Client: The target is an archaeal 30S ribosomal protein S9, with this sequence: MPAGRKLPLTVSASIKTSRANATFKPGKGTIRVNSFSLNAWGTELQRQLAIIPVKLLPDKFKDVDVEINVRGGGPISQARAVMVALARGISRWTRLSGVKKILESYEEHILSGDPRRTEPKKFGGPGPRRRFQKSYR

The starting design is an 86-residue minibinder: QKEKEKLRKEVLKELKEFAKEKIKELEEMGYSPKDQEIIFDTAIDFVEVVFEESPDLSKEDIRELGEEATEFIINKFKEFLEKAQQ

The two are predicted to dock like this:
Amino acid sequence: MPAGRKLPLTVSASIKTSRANATFKPGKGTIRVNSFSLNAWGTELQRQLAIIPVKLLPDKFKDVDVEINVRGGGPISQARAVMVALARGISRWTRLSGVKKILESYEEHILSGDPRRTEPKKFGGPGPRRRFQKSYR
Amino acid sequence: QKEKEKLRKEVLKELKEFAKEKIKELEEMGYSPKDQEIIFDTAIDFVEVVFEESPDLSKEDIRELGEEATEFIINKFKEFLEKAQQ
């Protein structure tokens, strides 16, 4: 496990009556919400809302472990609070220059991801895809 | 100071209008009004964090980056909703 280069960082977020408290510490990309892995927490919609900062900034989350406790409110408000806590925490964890780099990474994704597709998952159907001799795409 | 607060209000207002236009595209794709509201609220939540954590950006930088972040979030939810219908 990498040595702690930084002290743990605690942030909070509130959406309506939901409150999330997130603790960031040096690690290897583990994110837990209420003791569940983020991938196992809540409903699929809740997970997709909560994971937004991780999807936007995968490189920033690789070196951090995050523990999140969320309580109160409804399930959607909880997911939003978790999302904000992740975004706020990672922005502070990586300092102000990290925030700017985050937004620059957005530009790259948005411009080059204009097809709006992770590459091949959606491309199975759209457009007249001809079978190629080698059959790879 | 007062200039930063005025800038914040102006940028957030513009980003909310931008998000509303993008979310109307989701309606054409058949997403329910409830899902549209959830996506809109989530996009605004994220944009507010971007503004809060970006103390050195100019007004134009904040607007441009906020619009890009909002569009990214909406596109990710388009992908999610398409998968949920499969």

Where do they meet?

Consultant: On a mostly helical surface, where target L45, L49, I52, L56, M83, V84 and A87 form a hydrophobic patch bordered by R80, R88, R92 and R95. The binder presents its second and third helices. All structures and binding outcomes here are computational estimates, and none has been measured.

Client: What happens in the first trial, with F46V and E53N?

Consultant: The pair is strongly disfavored by the calculation. In the binder's second helix, F46 rests against target L56, M83 and A87, while E53 forms a salt bridge with target R92. The variant cannot be placed reliably. Losing either the ring or the charge could be responsible.

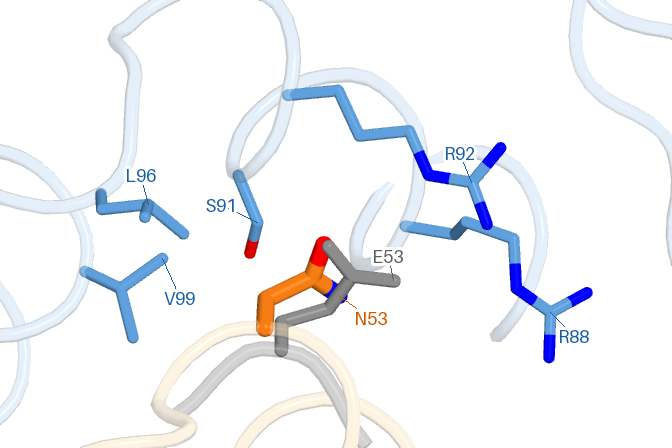
E53N near target R88, S91 and R92, overlaid on the earlier pose, with the old side chain gray, the new one orange and target residues blue. Dashes in these pictures mark polar contacts in a single prediction; the text follows the consensus of the predictions, so the two can differ.

Client: And P55Y, in a binder loop?

Consultant: The calculation has no real preference. Neither side chain keeps a hold on the target, although the binder moves and its E52 loses a salt bridge to target R92. The starting design remains the running best.

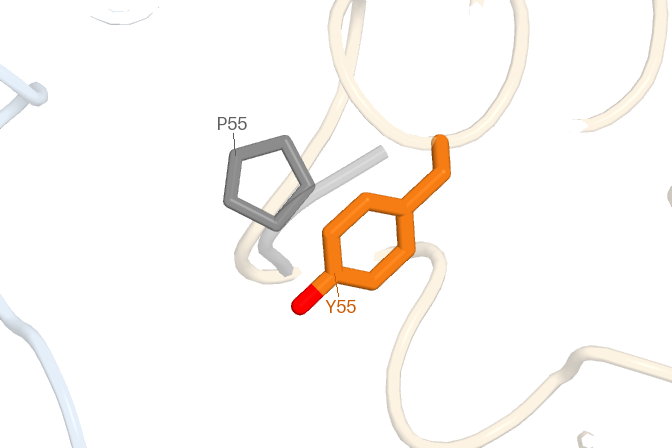
P55Y with the old binder overlaid on the new pose, and no target residue close enough to draw.

Client: What about E53Q alone?

Consultant: It is less likely to bind, by the model, and its placement is uncertain. Glutamine has roughly glutamate's reach without the charge, which suggests that the attraction to target R92 matters.

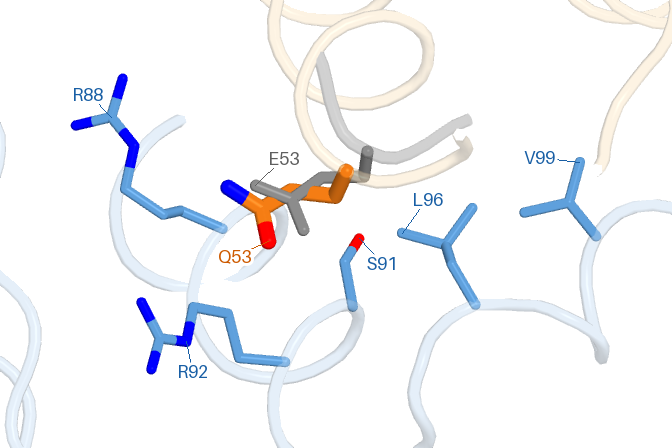
E53Q near target R88, S91 and R92.

Client: How does I73M fare, in the third helix?

Consultant: The calculation favors it, making it the running best. Isoleucine touches target I52, while the longer methionine also reaches target L49, probably covering the hydrophobic patch better. As the binder resettles, its F46 meets target P53 and its E53 pairs with target R88, though its E52 gives up its salt bridges.

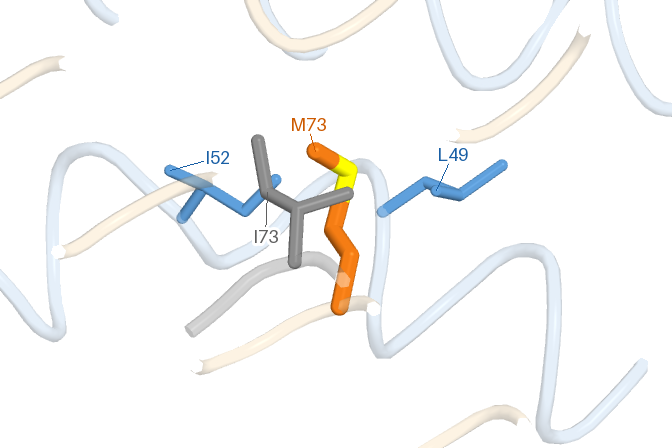
I73M beside target L49 and I52, with the old binder overlaid on the new pose.

Client: Suppose we add E53D.

Consultant: That is disfavored by the calculation. Glutamate here forms salt bridges with target R88, R92 and R95. Aspartate, a carbon shorter, keeps the bridge to R92 and a backbone hydrogen bond to R95. Reach appears to matter as well as charge.

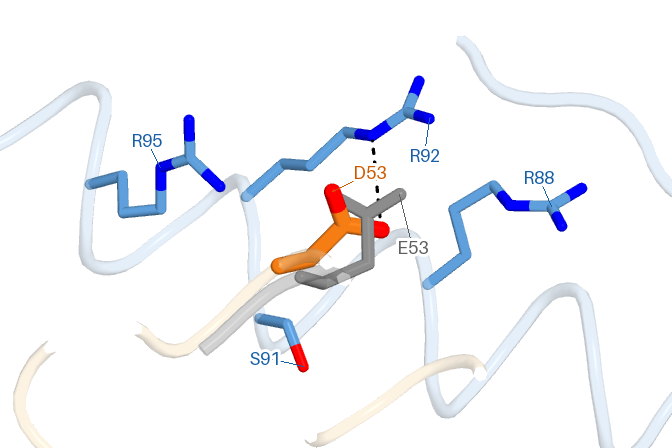
E53D among target R88, S91, R92 and R95.

Client: What of E68D with F72A?

Consultant: That variant is far less likely to bind, by the model. In the third helix, E68 only grazes target L56, but F72 lies against target I51, I52 and K55. No dependable arrangement emerges afterward. Removing the ring is the likelier cause, though this trial cannot separate the substitutions.

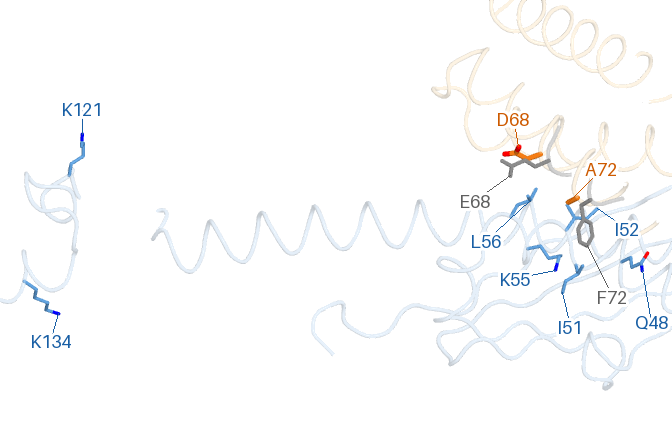
E68D and F72A near target I51, I52, K55 and L56.

Client: And L65F with F77L?

Consultant: The calculation disfavors them. Binder L65 brushes target L56 and L57, whereas phenylalanine there finds no lasting partner. Binder F77 sits against target L45, which the smaller leucine hardly reaches. Binder M73 also leaves target L49, so looser hydrophobic packing may explain the result.

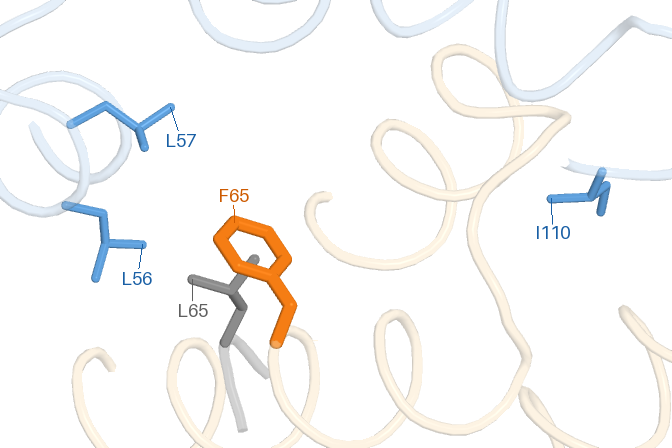
L65F near target L56, L57 and I110.

Client: What do V49T and M73L do?

Consultant: They are strongly favored by the calculation, and both carry into the new running best. Threonine, valine's shape with a hydroxyl, still meets target V84, A87 and R88 from the second helix. Leucine, like methionine, spans target L49 and I52. The binder shifts, but these unchanged partners do not explain the gain, and neither substitution can take sole credit.

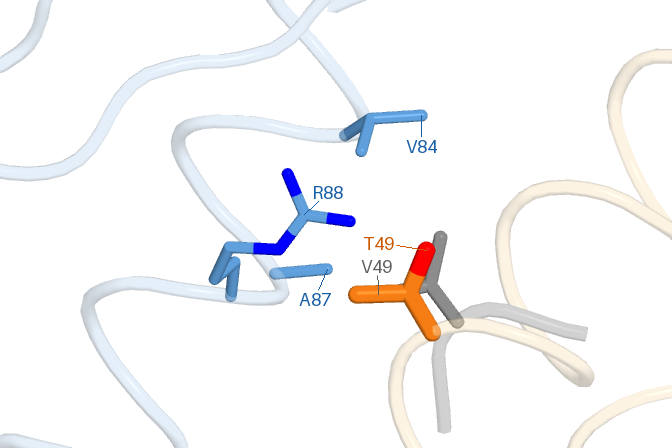
V49T beside target V84, A87 and R88, with the old binder overlaid on the new pose.

Client: How about A69M and F72L, both in the third helix?

Consultant: By the model, binding becomes much less likely. Methionine makes firmer contact with target L56 than alanine does. But leucine also settles on L56, abandoning the ring's contacts with target Q48, I51, I52 and K55, and binder L73 loses target L49. Extra packing at L56 seems a poor exchange for that breadth.

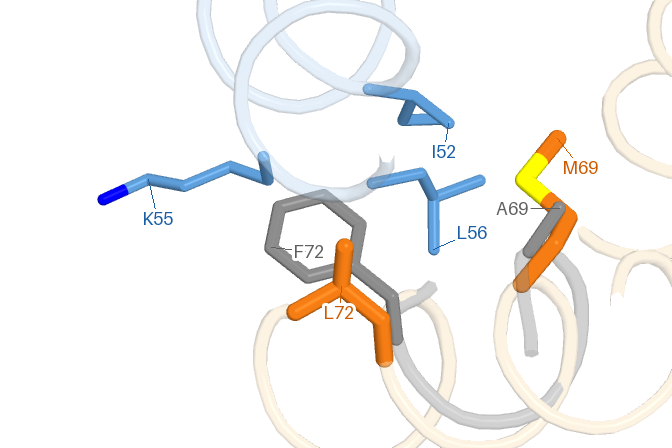
F72L and A69M near target I52, K55 and L56, with the old binder overlaid on the new pose.

Client: Next, K76R and F77E?

Consultant: The calculation strongly disfavors this pair and yields no trustworthy complex. Binder K76 had leaned on target Q48, and F77 on target L45. Arginine preserves the charge, so the more suspect change is putting a carboxylate beside a leucine, though it is not tested alone.

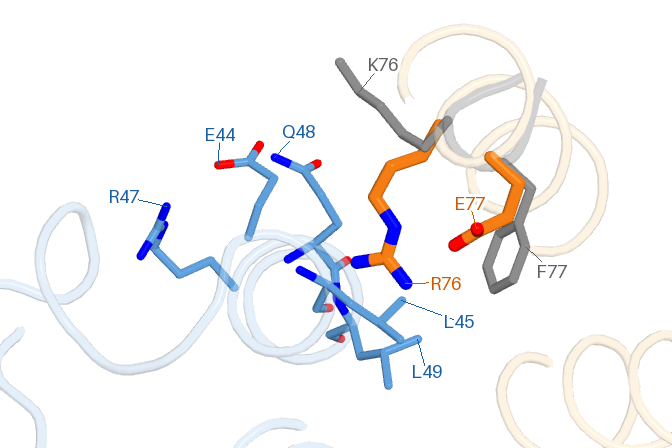
K76R and F77E near target E44, L45 and Q48, overlaid on the earlier pose.

Client: What about I38M with L65K?

Consultant: Together they are far less likely to bind, by the model. In the second helix, methionine keeps isoleucine's contacts with target L49 and I76 and adds L45. Lysine replaces a glancing hydrophobic contact with a hydrogen bond to target L56's backbone. These apparent gains leave the drop unexplained.

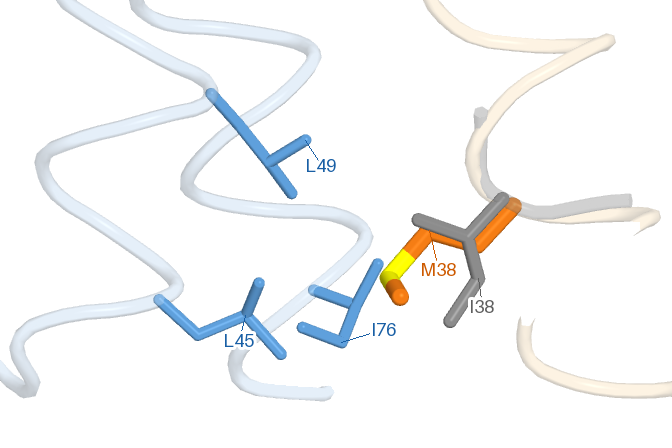
I38M beside target L45, L49 and I76.

Client: And E68W with F72S?

Consultant: They are heavily disfavored by the calculation. Tryptophan removes a negative charge near target E107 and lies against target L56, L103 and Y106. Both new residues hydrogen-bond to Y106, but serine gives up the ring's packing around target I52. Binder K76 also approaches the like-charged target K55. The loss of F72 is again a plausible cause, with a second substitution clouding the matter.

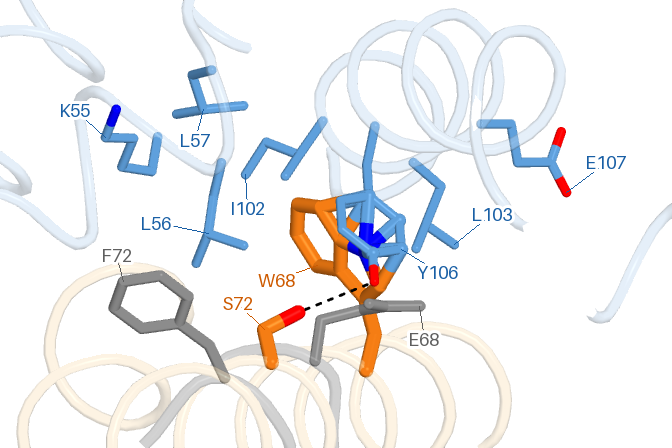
E68W and F72S near target K55, L56, L103 and Y106.

Client: Does K83R change anything?

Consultant: It is about equally likely to bind, by the model, and is not kept. Lysine, near the third helix's end, has no regular partner, while arginine forms a salt bridge with target E44. Such a peripheral pair may add little because water competes for both charges.

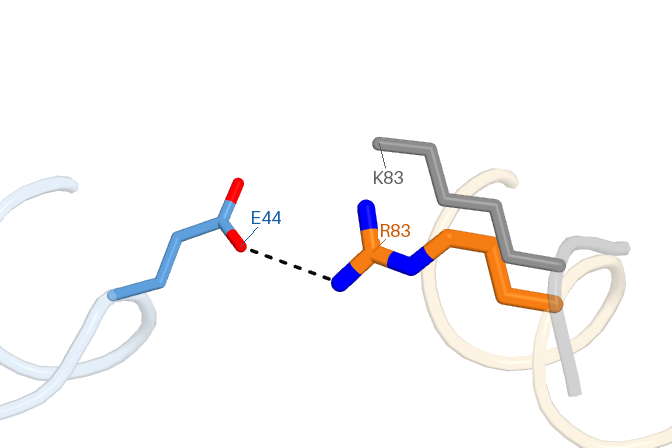
K83R beside target E44, with the old binder overlaid on the new pose.

Client: What happens with E68K and L81H?

Consultant: The calculation favors them, and both join the running best. Lysine only skims target L56 but ends the like-charge pairing with target E107. Binder position 81 stays clear of the target either way. The binder repositions, bringing its D35 to target L45 and its I39 to target L45 and Q48, while its R8 moves away from target R80. Reduced repulsion may help, but neither substitution is isolated.

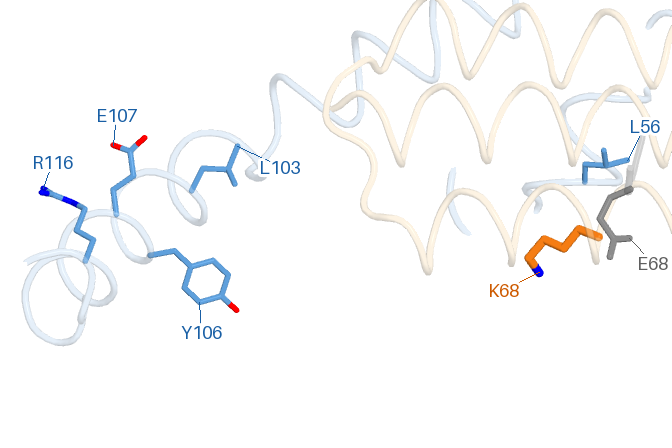
E68K near target L56, Y106 and E107.

Client: And F80M, in the third helix?

Consultant: Binding is much less likely, by the model. Phenylalanine has no consistent target contact in the running best, whereas methionine reaches target E44 and L45. The binder moves, and its D35 and I39 lose their new contacts. The ring may support the earlier arrangement indirectly.

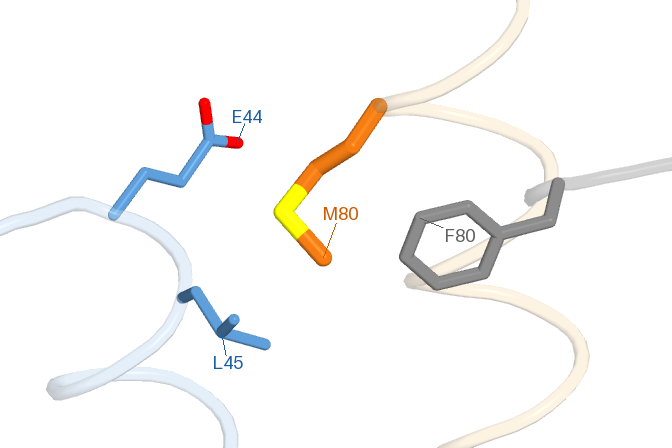
F80M beside target E44 and L45, with the old binder overlaid on the new pose.

Client: How does E53D do on this running best?

Consultant: It is disfavored by the calculation here too. Glutamate lies along target R88 and S91 and pairs with R92. Aspartate pairs with both arginines but loses the packing against R88 and S91. An added salt bridge apparently does not make up for the shorter side chain.

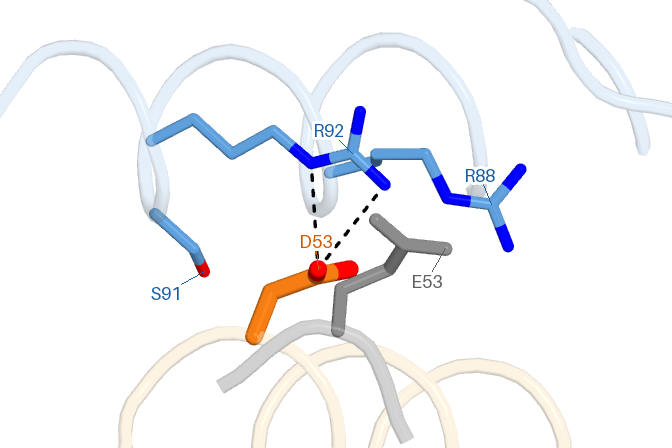
E53D among target R88, S91 and R92, with the old binder overlaid on the new pose.

Client: What about L7E and S54A?

Consultant: The model makes this variant less likely to bind. Binder position 7, in the first helix, is away from the interface, and alanine loses the loop serine's faint contact with target S91. Binder D41 gains a salt bridge to target R80, while D35 and I39 let go of target L45. The cause may be that repositioning, since little changes locally.

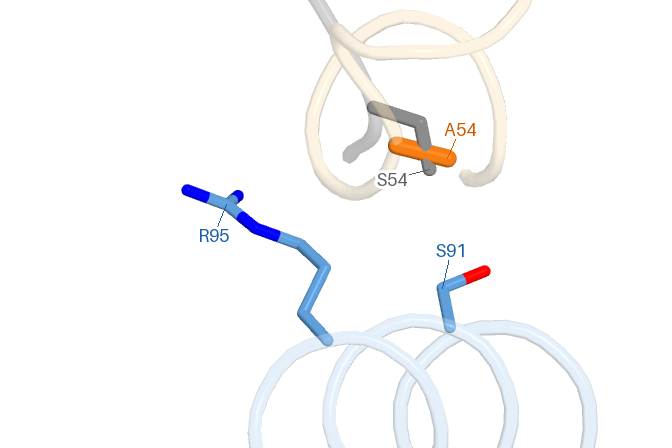
S54A near target S91 and R95.

Client: And E53D together with L57M?

Consultant: That combination is strongly disfavored by the calculation. Aspartate again trades packing on target R88 and S91 for an added salt bridge, and makes a backbone hydrogen bond to target R95. Binder position 57, in a loop, engages the target in neither form, yet D35 and I39 lose target L45. The drop exceeds that of E53D alone, so methionine may act indirectly.

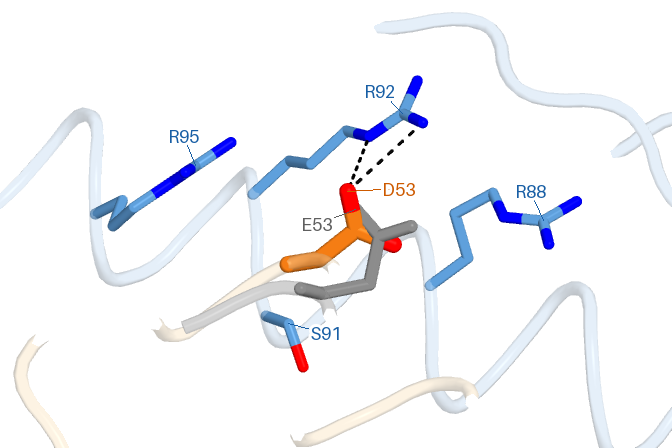
E53D among target R88, S91, R92 and R95.

Client: What of F46Y with E53D?

Consultant: It is less likely to bind, by the model. Tyrosine keeps the ring's contacts with target I52, P53, L56, M83 and A87 but loses L57. Aspartate behaves as in the previous trial, and binder D35 and I39 again leave target L45. Since E53D is disfavored alone, the hydroxyl's effect remains unclear.

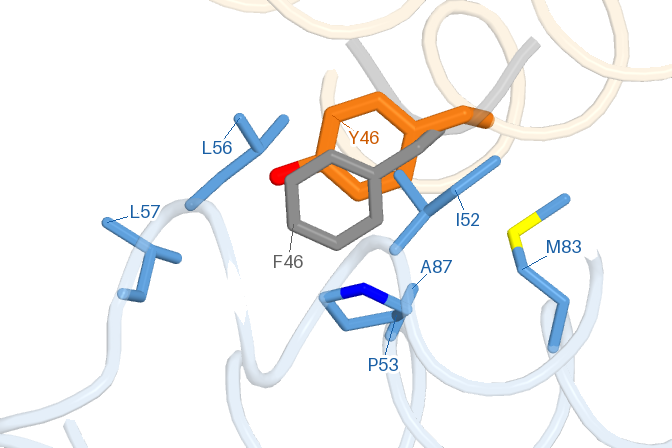
F46Y among target I52, P53, L56, M83 and A87.

Client: Which design comes out best overall?

Consultant: The one carrying V49T, E68K, I73L and L81H. The calculation strongly favors it over the start and predicts its interface with confidence: QKEKEKLRKEVLKELKEFAKEKIKELEEMGYSPKDQEIIFDTAIDFVETVFEESPDLSKEDIRELGEKATEFLINKFKEFHEKAQQ

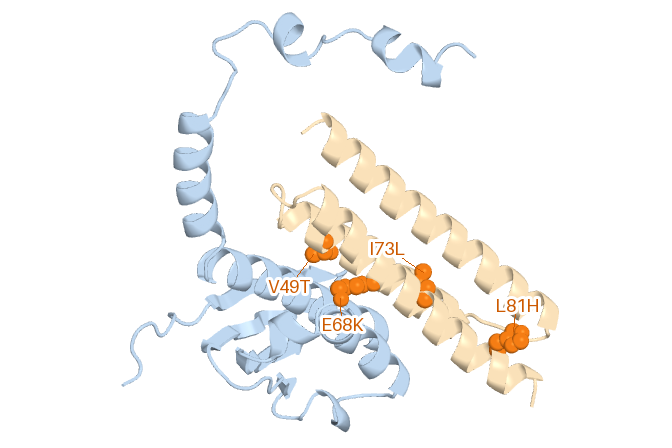
The final complex, with the target pale blue, the binder pale orange and side chains that differ from the start as orange spheres.

Client: So what does this target want from a binder?

Consultant: The predictions favor broad hydrophobic coverage with acidic residues facing the arginines. Binder F46 sits centrally among target I52, P53, L56, L57, M83 and A87, and F72 covers target I52, K55 and L56. Both appear to suit an aromatic ring, though their replacements always come paired with other substitutions. Binder I38, I39 and T42 cover target L49, and the small T49 fits against target A87. At binder position 73, methionine is preferred to isoleucine, and leucine does well alongside T49.

Around that patch, binder D45 pairs with target R80, T42 hydrogen-bonds to it, and K76 hydrogen-bonds to target Q48. Binder position 53 is best as glutamate, offering both charge and reach toward target R92.

The predictions argue against shortening or neutralizing that glutamate, shrinking the central rings or swapping binder F80 for methionine. More tentatively, they discourage acids facing target L45 or E107. They also caution that an extra contact is no assurance of improvement, especially when it comes at the cost of packing elsewhere.